# Mutations in a minibinder against an archaeal ribonucleoprotein

The target was a ribonucleoprotein from Archaea.

Target sequence: MEPSRKPLNMLARQLNSYISVMLKNGVEYKGTMIHCDSYMNVILDKASEHYNGELIANYGQILVRGNNILYIILDATRKK

Starting binder sequence: DIAGAVIVNFSDKKVARKVIRIVKKEGNLDESVDEDVEPAYLLIEKDKKGKLAFVLWLGDDDNNYAILSKKAIKKVKKLLKKVAKTLKDFLN

Predicted starting complex, target first:
């Protein structure tokens, strides 16, 4: 097994990186992931909320529960 | 060169079962694998040419995964476009 290809290990390697998180209800959060765990719960710093591509709100830090996440986009091309 | 990656969380067990059954039918996963196993994640990587690689990860076992064949990717991509419509742009 390649540990770097396991999804939660790949997520953990993106700690302190900008990610996008799409929820089952259609809300998208974007921010710097400062915490993740084995249940895919994540904390985003400087988070923004989006719906239909439009910015709805900005937050400081938010917790996103893994059971509400539909998918996470890891943007390997995003700069530091 | 990886242009992007997506981790899909299969919290909807009906969708997870459909994906697992596709992967079994295409021979990429042993038929004996429990279709109700949790967690179930799909790792999708896209290269700079837009070519997709799919790996299905099942449970907490570091060895329980399947690399999807081209035929399995086609079928799973069609399913994902229906049930996770916001992924259409990434999957195209």
């Amino acid at each position: 097994m390649e540990p770097s290809r396991k999804p939660l290990n790949m997520l953990a390697r993106q700690l302190n990186s900008y990610i996008s998180v799409m929820l089952k209800n259609g809300v998208e959060y974007k921010g710097t992931m400062i915490h993740c765990d084995s249940y895919m719960n994540v904390i985003l710093d400087k988070a923004s909320e989006h719906y239909n591509g439009e910015l709805i709100a900005n937050y400081g830090q938010i917790l996103v529960r893994g059971n509400n996440i539909l998918y996470i986009i890891l943007d390997a091309t995003r700069k530091k | 060169d990886i242009a992007g990656a997506v981790i899909v969380n299969f919290s909807d067990k009906k969708v997870a079962r459909k994906v697992i059954r596709i992967v079994k039918k295409e021979g990429n996963l042993d038929e004996s694998v429990d279709e109700d196993v949790e967690p179930a994640y799909l790792l999708i990587e896209k290269d700079k040419k837009g070519k997709l690689a799919f790996v299905l990860w099942l449970g907490d076992d570091d060895n329980n995964y399947a690399i999807l064949s081209k035929k399995a990717i086609k079928k799973v991509k069609k399913l994902l476009k229906k049930v996770a419509k916001t992924l259409k742009d990434f999957l195209n």

All structures and outcomes described here were computed predictions, plausible but unconfirmed by measurement.

## I7T and Y65F

Binder I7, in the first strand, lay against target P7 and L74 and made a backbone hydrogen bond with I72. Binder Y65, in the fourth strand, touched target M1. The predicted effect of I7T with Y65F on binding was strongly negative, and the starting design was retained. The variant could not be placed reliably on the target. Polar threonine may have suited the nonpolar patch poorly, but the two mutations' effects could not be separated.

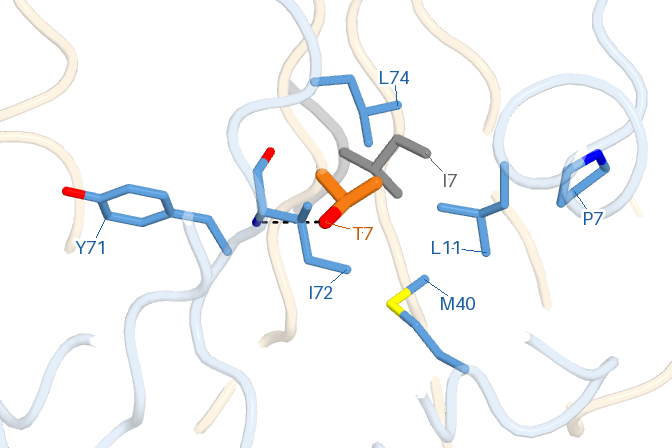
The I7T site, with the old side chain in gray, the new one in orange and target residues, including P7, I72 and L74, in blue. Dashes in these pictures mark polar contacts in a single prediction; the description keeps to bonds found in a majority of the models.

## T86S

Binder T86, in the third helix, rested on target M22 and hydrogen-bonded to Y71 through both backbone and side chain. For T86S, the prediction was essentially unchanged binding, and the mutation was not kept. Serine only grazed those two residues, but new contacts elsewhere with target M10 and Y71 may have compensated.

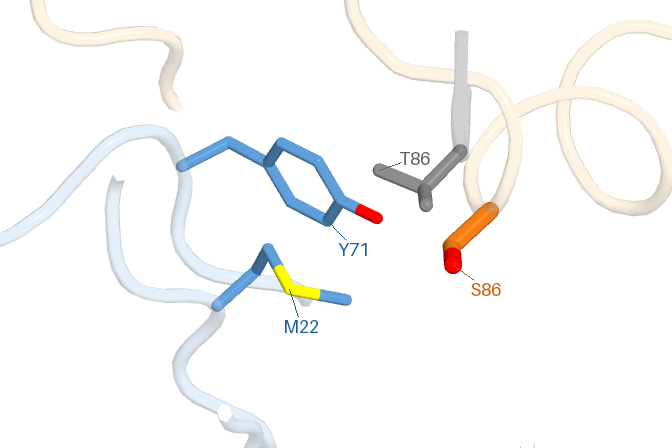
T86S beside target M22 and Y71.

## V6A

Binder V6, in the first strand, sat against target Y71 and I73. Introducing V6A gave tighter predicted binding, making this the best design so far. Alanine itself hardly reached the target, but binder V8 and A84 gained contact with target Y71, and binder I7 with target L11, while binder N9 lost its packing on target M40. The smaller side chain probably let its neighbors settle closer.

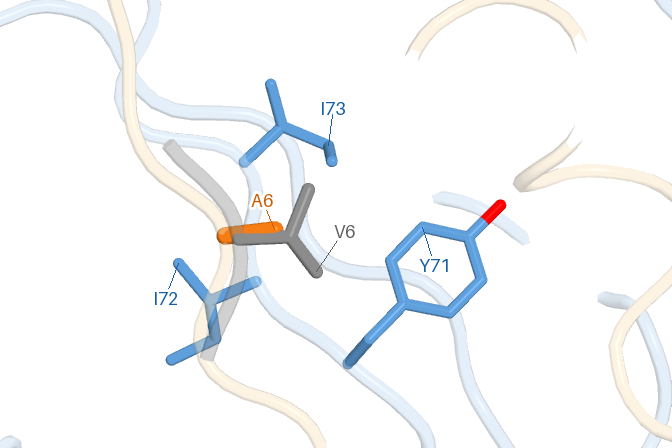
V6A with target Y71, I72 and I73.

## N9A and L87A

The side chain of binder N9, in the first strand, hydrogen-bonded to the target backbone at G66 and I69. Binder L87, in the third helix, met target Y71 through packing and a backbone hydrogen bond. Together, N9A and L87A were expected to weaken binding greatly, and both were dropped. A87 still contacted Y71, whereas A9 kept only its backbone bond to target L70. Hydrogen bonds to target K24 and R5 also disappeared. Loss of the amide was a plausible cost, although this variant did not isolate it.

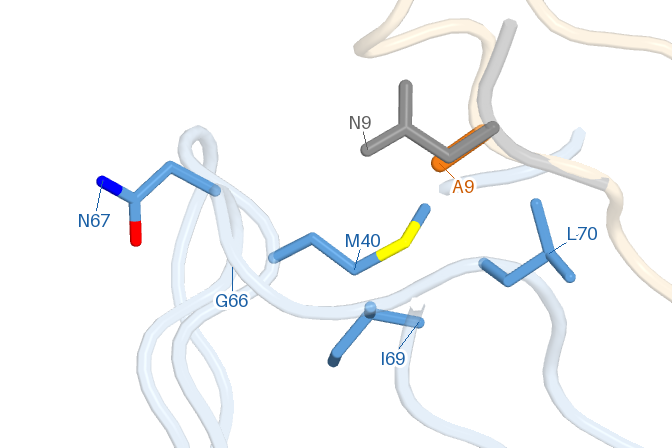
N9A near target G66, I69 and L70.

## A6S and E45R

Binder A6 lightly brushed target I72 and I73, while binder E45, in the second strand, formed a salt bridge with target R5. The variant carrying A6S and E45R was predicted to fall far behind the best design so far and was set aside. No dependable bound arrangement emerged. Repulsion between two arginines was a reasonable suspect, though a hydroxyl beside the target isoleucines might also have contributed.

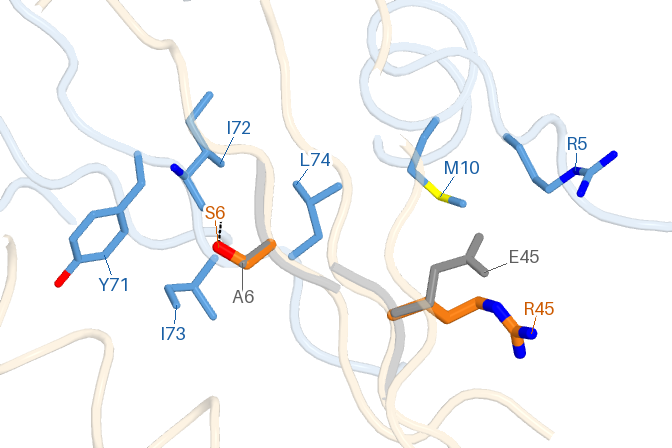
A6S and E45R with target residues including R5, I72 and I73.

## I7D and Y65L

Binder I7 now lay against target P7 and L11, and binder Y65 both touched target M1 and hydrogen-bonded to its backbone. Under I7D and Y65L, modelled binding was far worse, so neither was kept. The complex was too uncertain for contacts to be read. Burying a charge among nonpolar residues is usually costly, which made aspartate a likely cause without clearing Y65L.

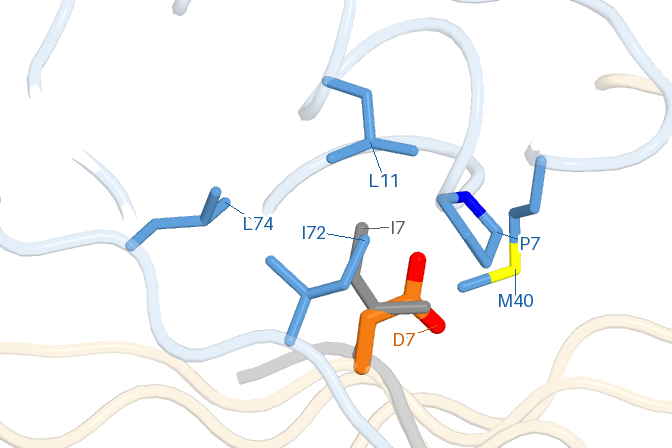
I7D among target P7, L11, M40, I72 and L74.

## G4K

Binder G4, early in the first strand, made only glancing contact with target L74, D75 and A76. G4K had a positive effect on computed binding and joined V6A in the best design so far. Lysine also scarcely touched the target and formed no salt bridge with D75, although binder D60 gained a backbone hydrogen bond to target K6. The local contacts did not explain the gain; replacing flexible glycine may have steadied the strand.

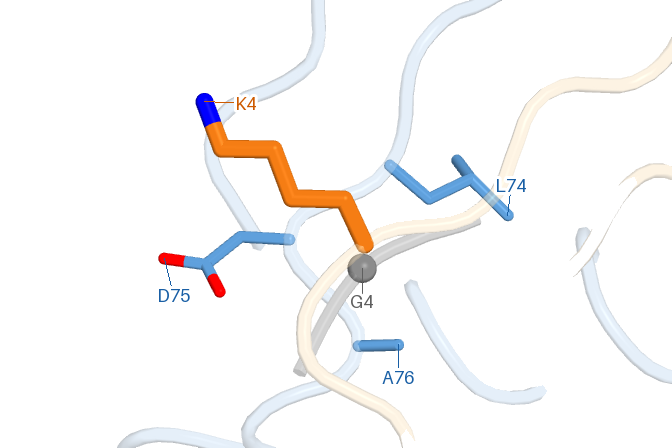
G4K alongside target L74, D75 and A76.

## L87A

Binder L87, which leaned on target Y71, was next changed to alanine alone. The prediction was greatly weakened binding relative to the best design so far, and leucine stayed. Alanine still touched Y71 and made a backbone hydrogen bond to it. Farther away, binder N9 lost its bond to target I69 while gaining contact with M40, and binder V55 and W57 left target M1. Leucine's bulk may have helped seat the whole binder, so its removal could also have accounted for the earlier result with N9A.

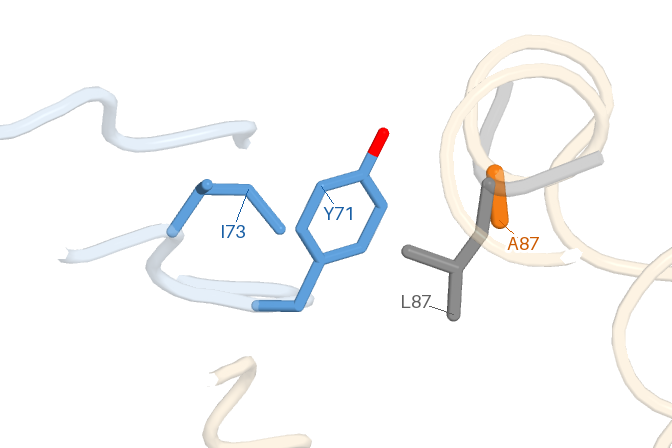
L87A next to target Y71 and I73.

## V55L

Binder V55, in the third strand, touched target M1. With V55L introduced, predicted binding held about steady, and valine was retained. Leucine lay against target R5 instead, apparently exchanging one contact for another of similar worth.

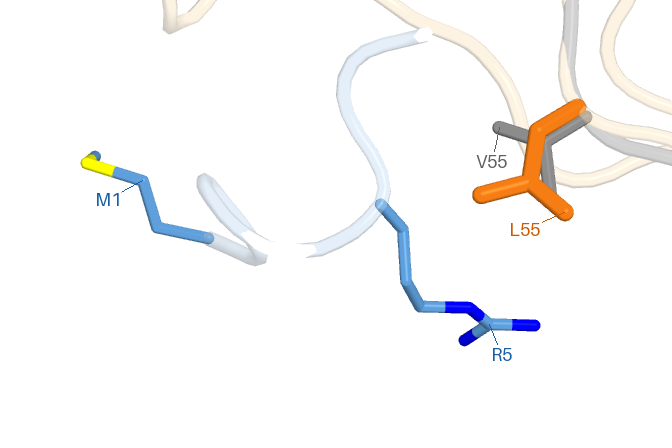
V55L with target M1 and R5.

## Y41M

Binder Y41, in the second strand, covered target P7, L8 and M40. Y41M was expected to leave binding much as it was and was not adopted. Methionine reached the same three residues, which suggested that nonpolar coverage mattered more than the ring. Hydrogen bonds from binder N9 to target G66 and I69, and from binder D60 to target K6, were lost without an evident net penalty.

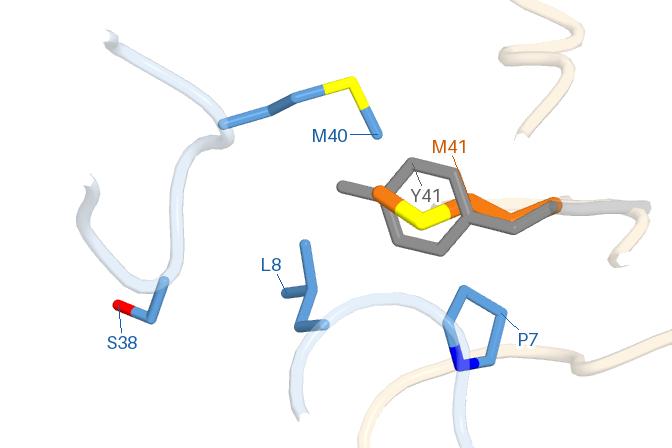
Y41M facing target P7, L8, S38 and M40.

## D1S and T86S

Binder D1, at the start of the chain, had no lasting target contact, while binder T86 engaged target M22 and Y71. In the prediction, D1S with T86S came out roughly level with the best design so far, and neither was carried forward. S1 likewise found no stable partner, and S86 kept both hydrogen bonds to Y71 without packing against M22. Threonine's methyl group again seemed dispensable.

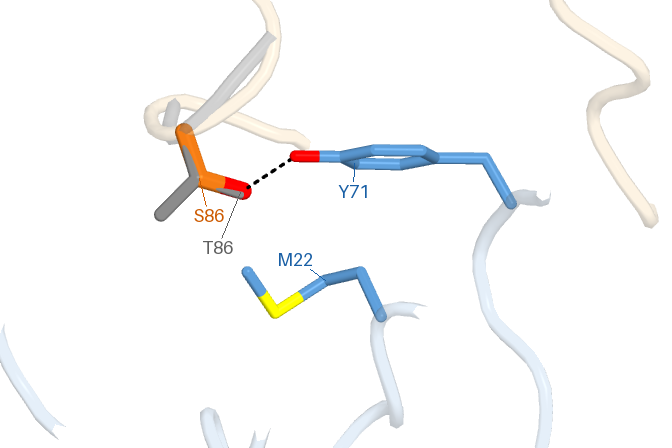
The T86S site with target M22 and Y71.

## I7Y

Binder I7, nestled against target P7 and L11, was this time mutated alone. Under I7Y, predicted binding was far worse, and isoleucine remained. Tyrosine kept those contacts and the backbone bond to target I72, and also reached M10. Binder K4 gained contact with target D75, but packing against target A76 and M1 was lost. The large ring probably fitted only by displacing other parts of the interface.

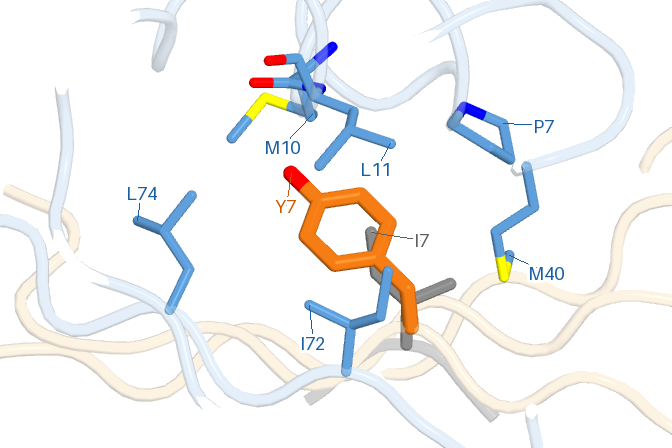
I7Y amid target residues including P7, M10, L11 and I72.

## Y65M

Binder Y65 rested against target M1 and hydrogen-bonded to its backbone. The computed effect of Y65M on binding was about neutral, and tyrosine was kept. Methionine preserved the packing but not the bond, and binder V55 and I67 lost touch with M1. These contacts at the target's very end appeared to contribute little.

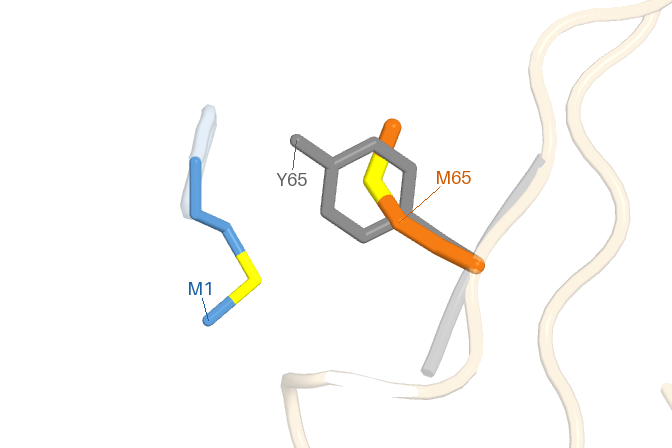
Y65M beside target M1.

## N9E

Binder N9 reached the backbone of target G66 and I69 with its amide. For N9E, the prediction was weaker binding than in the best design so far, and the mutation was discarded. The backbone bond to target L70 survived, but both side-chain bonds vanished, as did contact between binder Y41 and target L8. Glutamate is longer and, when charged, cannot donate hydrogen bonds to backbone carbonyls, which likely made it a poor match.

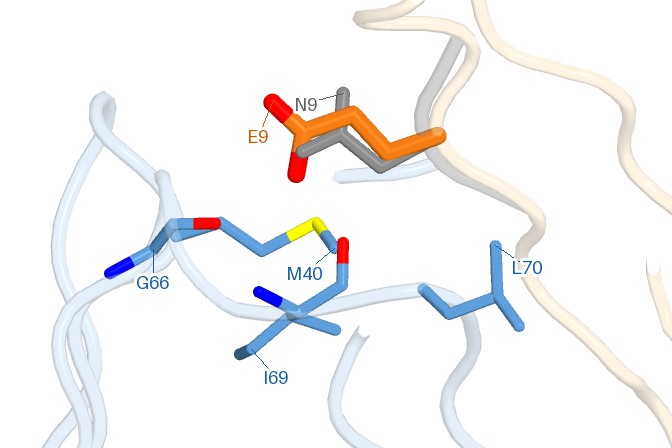
N9E near target M40, G66, I69 and L70.

## W57F

Binder W57, in the third strand, spread across target M1, R5, K6 and P7 and hydrogen-bonded to the R5 backbone. Introducing W57F gave much looser modelled binding, so tryptophan stayed. Phenylalanine lost the M1 contact and the hydrogen bond. Elsewhere, bonds to target I69 and K6 and packing on L8 disappeared, although binder D62 gained packing on K6. The indole probably mattered for both its breadth and its NH donor.

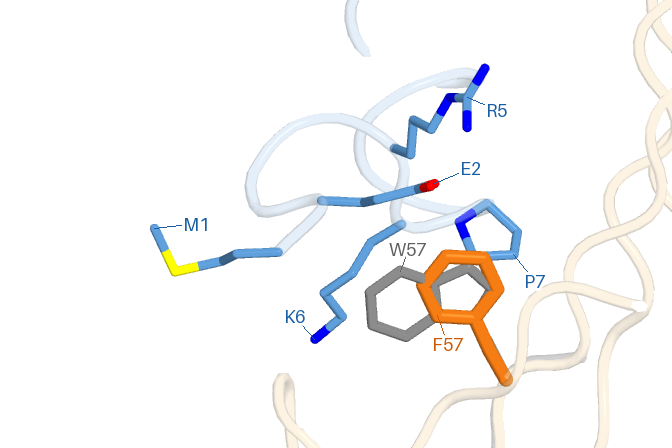
W57F with target M1, E2, R5, K6 and P7.

## A5I and S11T

Binder A5, in the first strand, touched target L74 and paired with its backbone. Binder S11, in the following loop, hydrogen-bonded to target K24. A5I with S11T was expected to strengthen binding, and both entered the best design so far. I5 kept the old contacts and added target M10 and A76, while T11 kept its bond and added target N67. Binder N9 also regained contact with target M40. Both β-branched residues seemed to add packing without sacrificing hydrogen bonds, but neither could be credited alone.

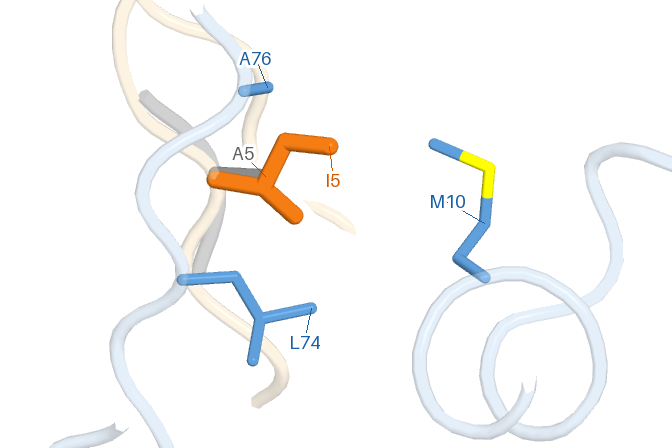
A5I with target M10, L74 and A76.

## L43F

Binder L43, in the second strand, only skimmed target R5, P7 and M10. L43F was predicted to finish far behind the best design so far and was not kept. The ring made fuller contact with P7 and M10, but the salt bridge from binder E45 to target R5 was lost, along with hydrogen bonds to target I69 and K6. The extra bulk may have pushed these polar partners out of alignment.

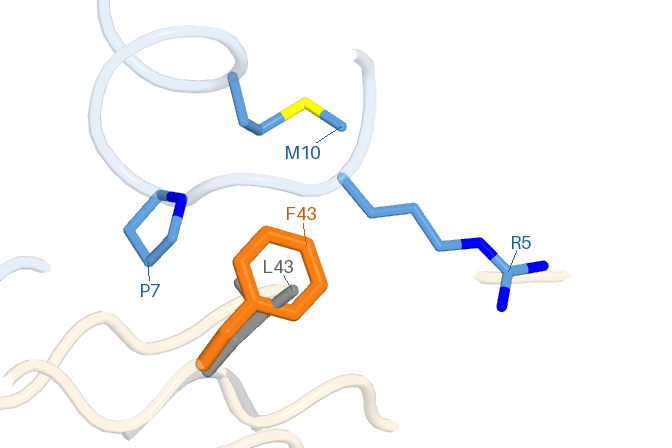
L43F beside target R5, P7 and M10.

## A3Q

Binder A3, in the first strand, paired with the backbone of target A76. Under A3Q, computed binding was essentially unaffected, and alanine was retained. Glutamine kept the bond and reached target T77. Binder L43 gained contact with target M10 while binder I7 lost target L11, so the changes may have cancelled.

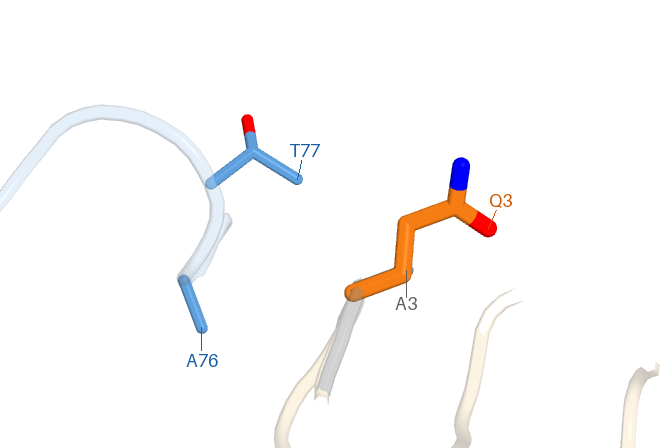
A3Q alongside target A76 and T77.

## The final design and what the target favored

The best design overall carried G4K, A5I, V6A and S11T. It was predicted to bind far better than the starting design, with a confidently modelled interface.

Final binder sequence: DIAKIAIVNFTDKKVARKVIRIVKKEGNLDESVDEDVEPAYLLIEKDKKGKLAFVLWLGDDDNNYAILSKKAIKKVKKLLKKVAKTLKDFLN

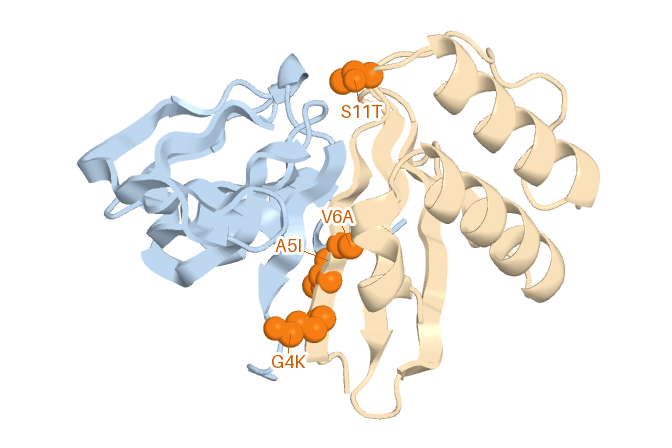
The whole final complex, with the target in pale blue, the binder in pale orange and the side chains changed by G4K, A5I, V6A and S11T as orange spheres.

The predictions favored a binder whose first strand paired, through the backbone at positions 3, 5, 7 and 9, with target A76, L74, I72 and L70. Along that strand they preferred lysine to glycine at 4, a small alanine at 6, aliphatic isoleucine at 7 and hydrogen-bond-donating asparagine at 9. Isoleucine at 5 and threonine at loop position 11 were favored as a pair.

Beyond the strand, they favored binder W57 across target R5 to P7, binder L87 against target Y71, and probably an acidic residue at binder position 45 opposite target R5. Binder positions 41 and 65 tolerated methionine, 55 leucine, 3 glutamine, and 1 and 86 serine.

The predictions argued against aromatic enlargement at binder positions 7 and 43, smaller side chains at 57 and 87, and glutamate at 9. Polar residues at 7 and charge reversal at 45 also looked unfavorable, though they were seen only in double mutations. Added bulk was favored where it left the surrounding hydrogen bonds and salt bridges intact.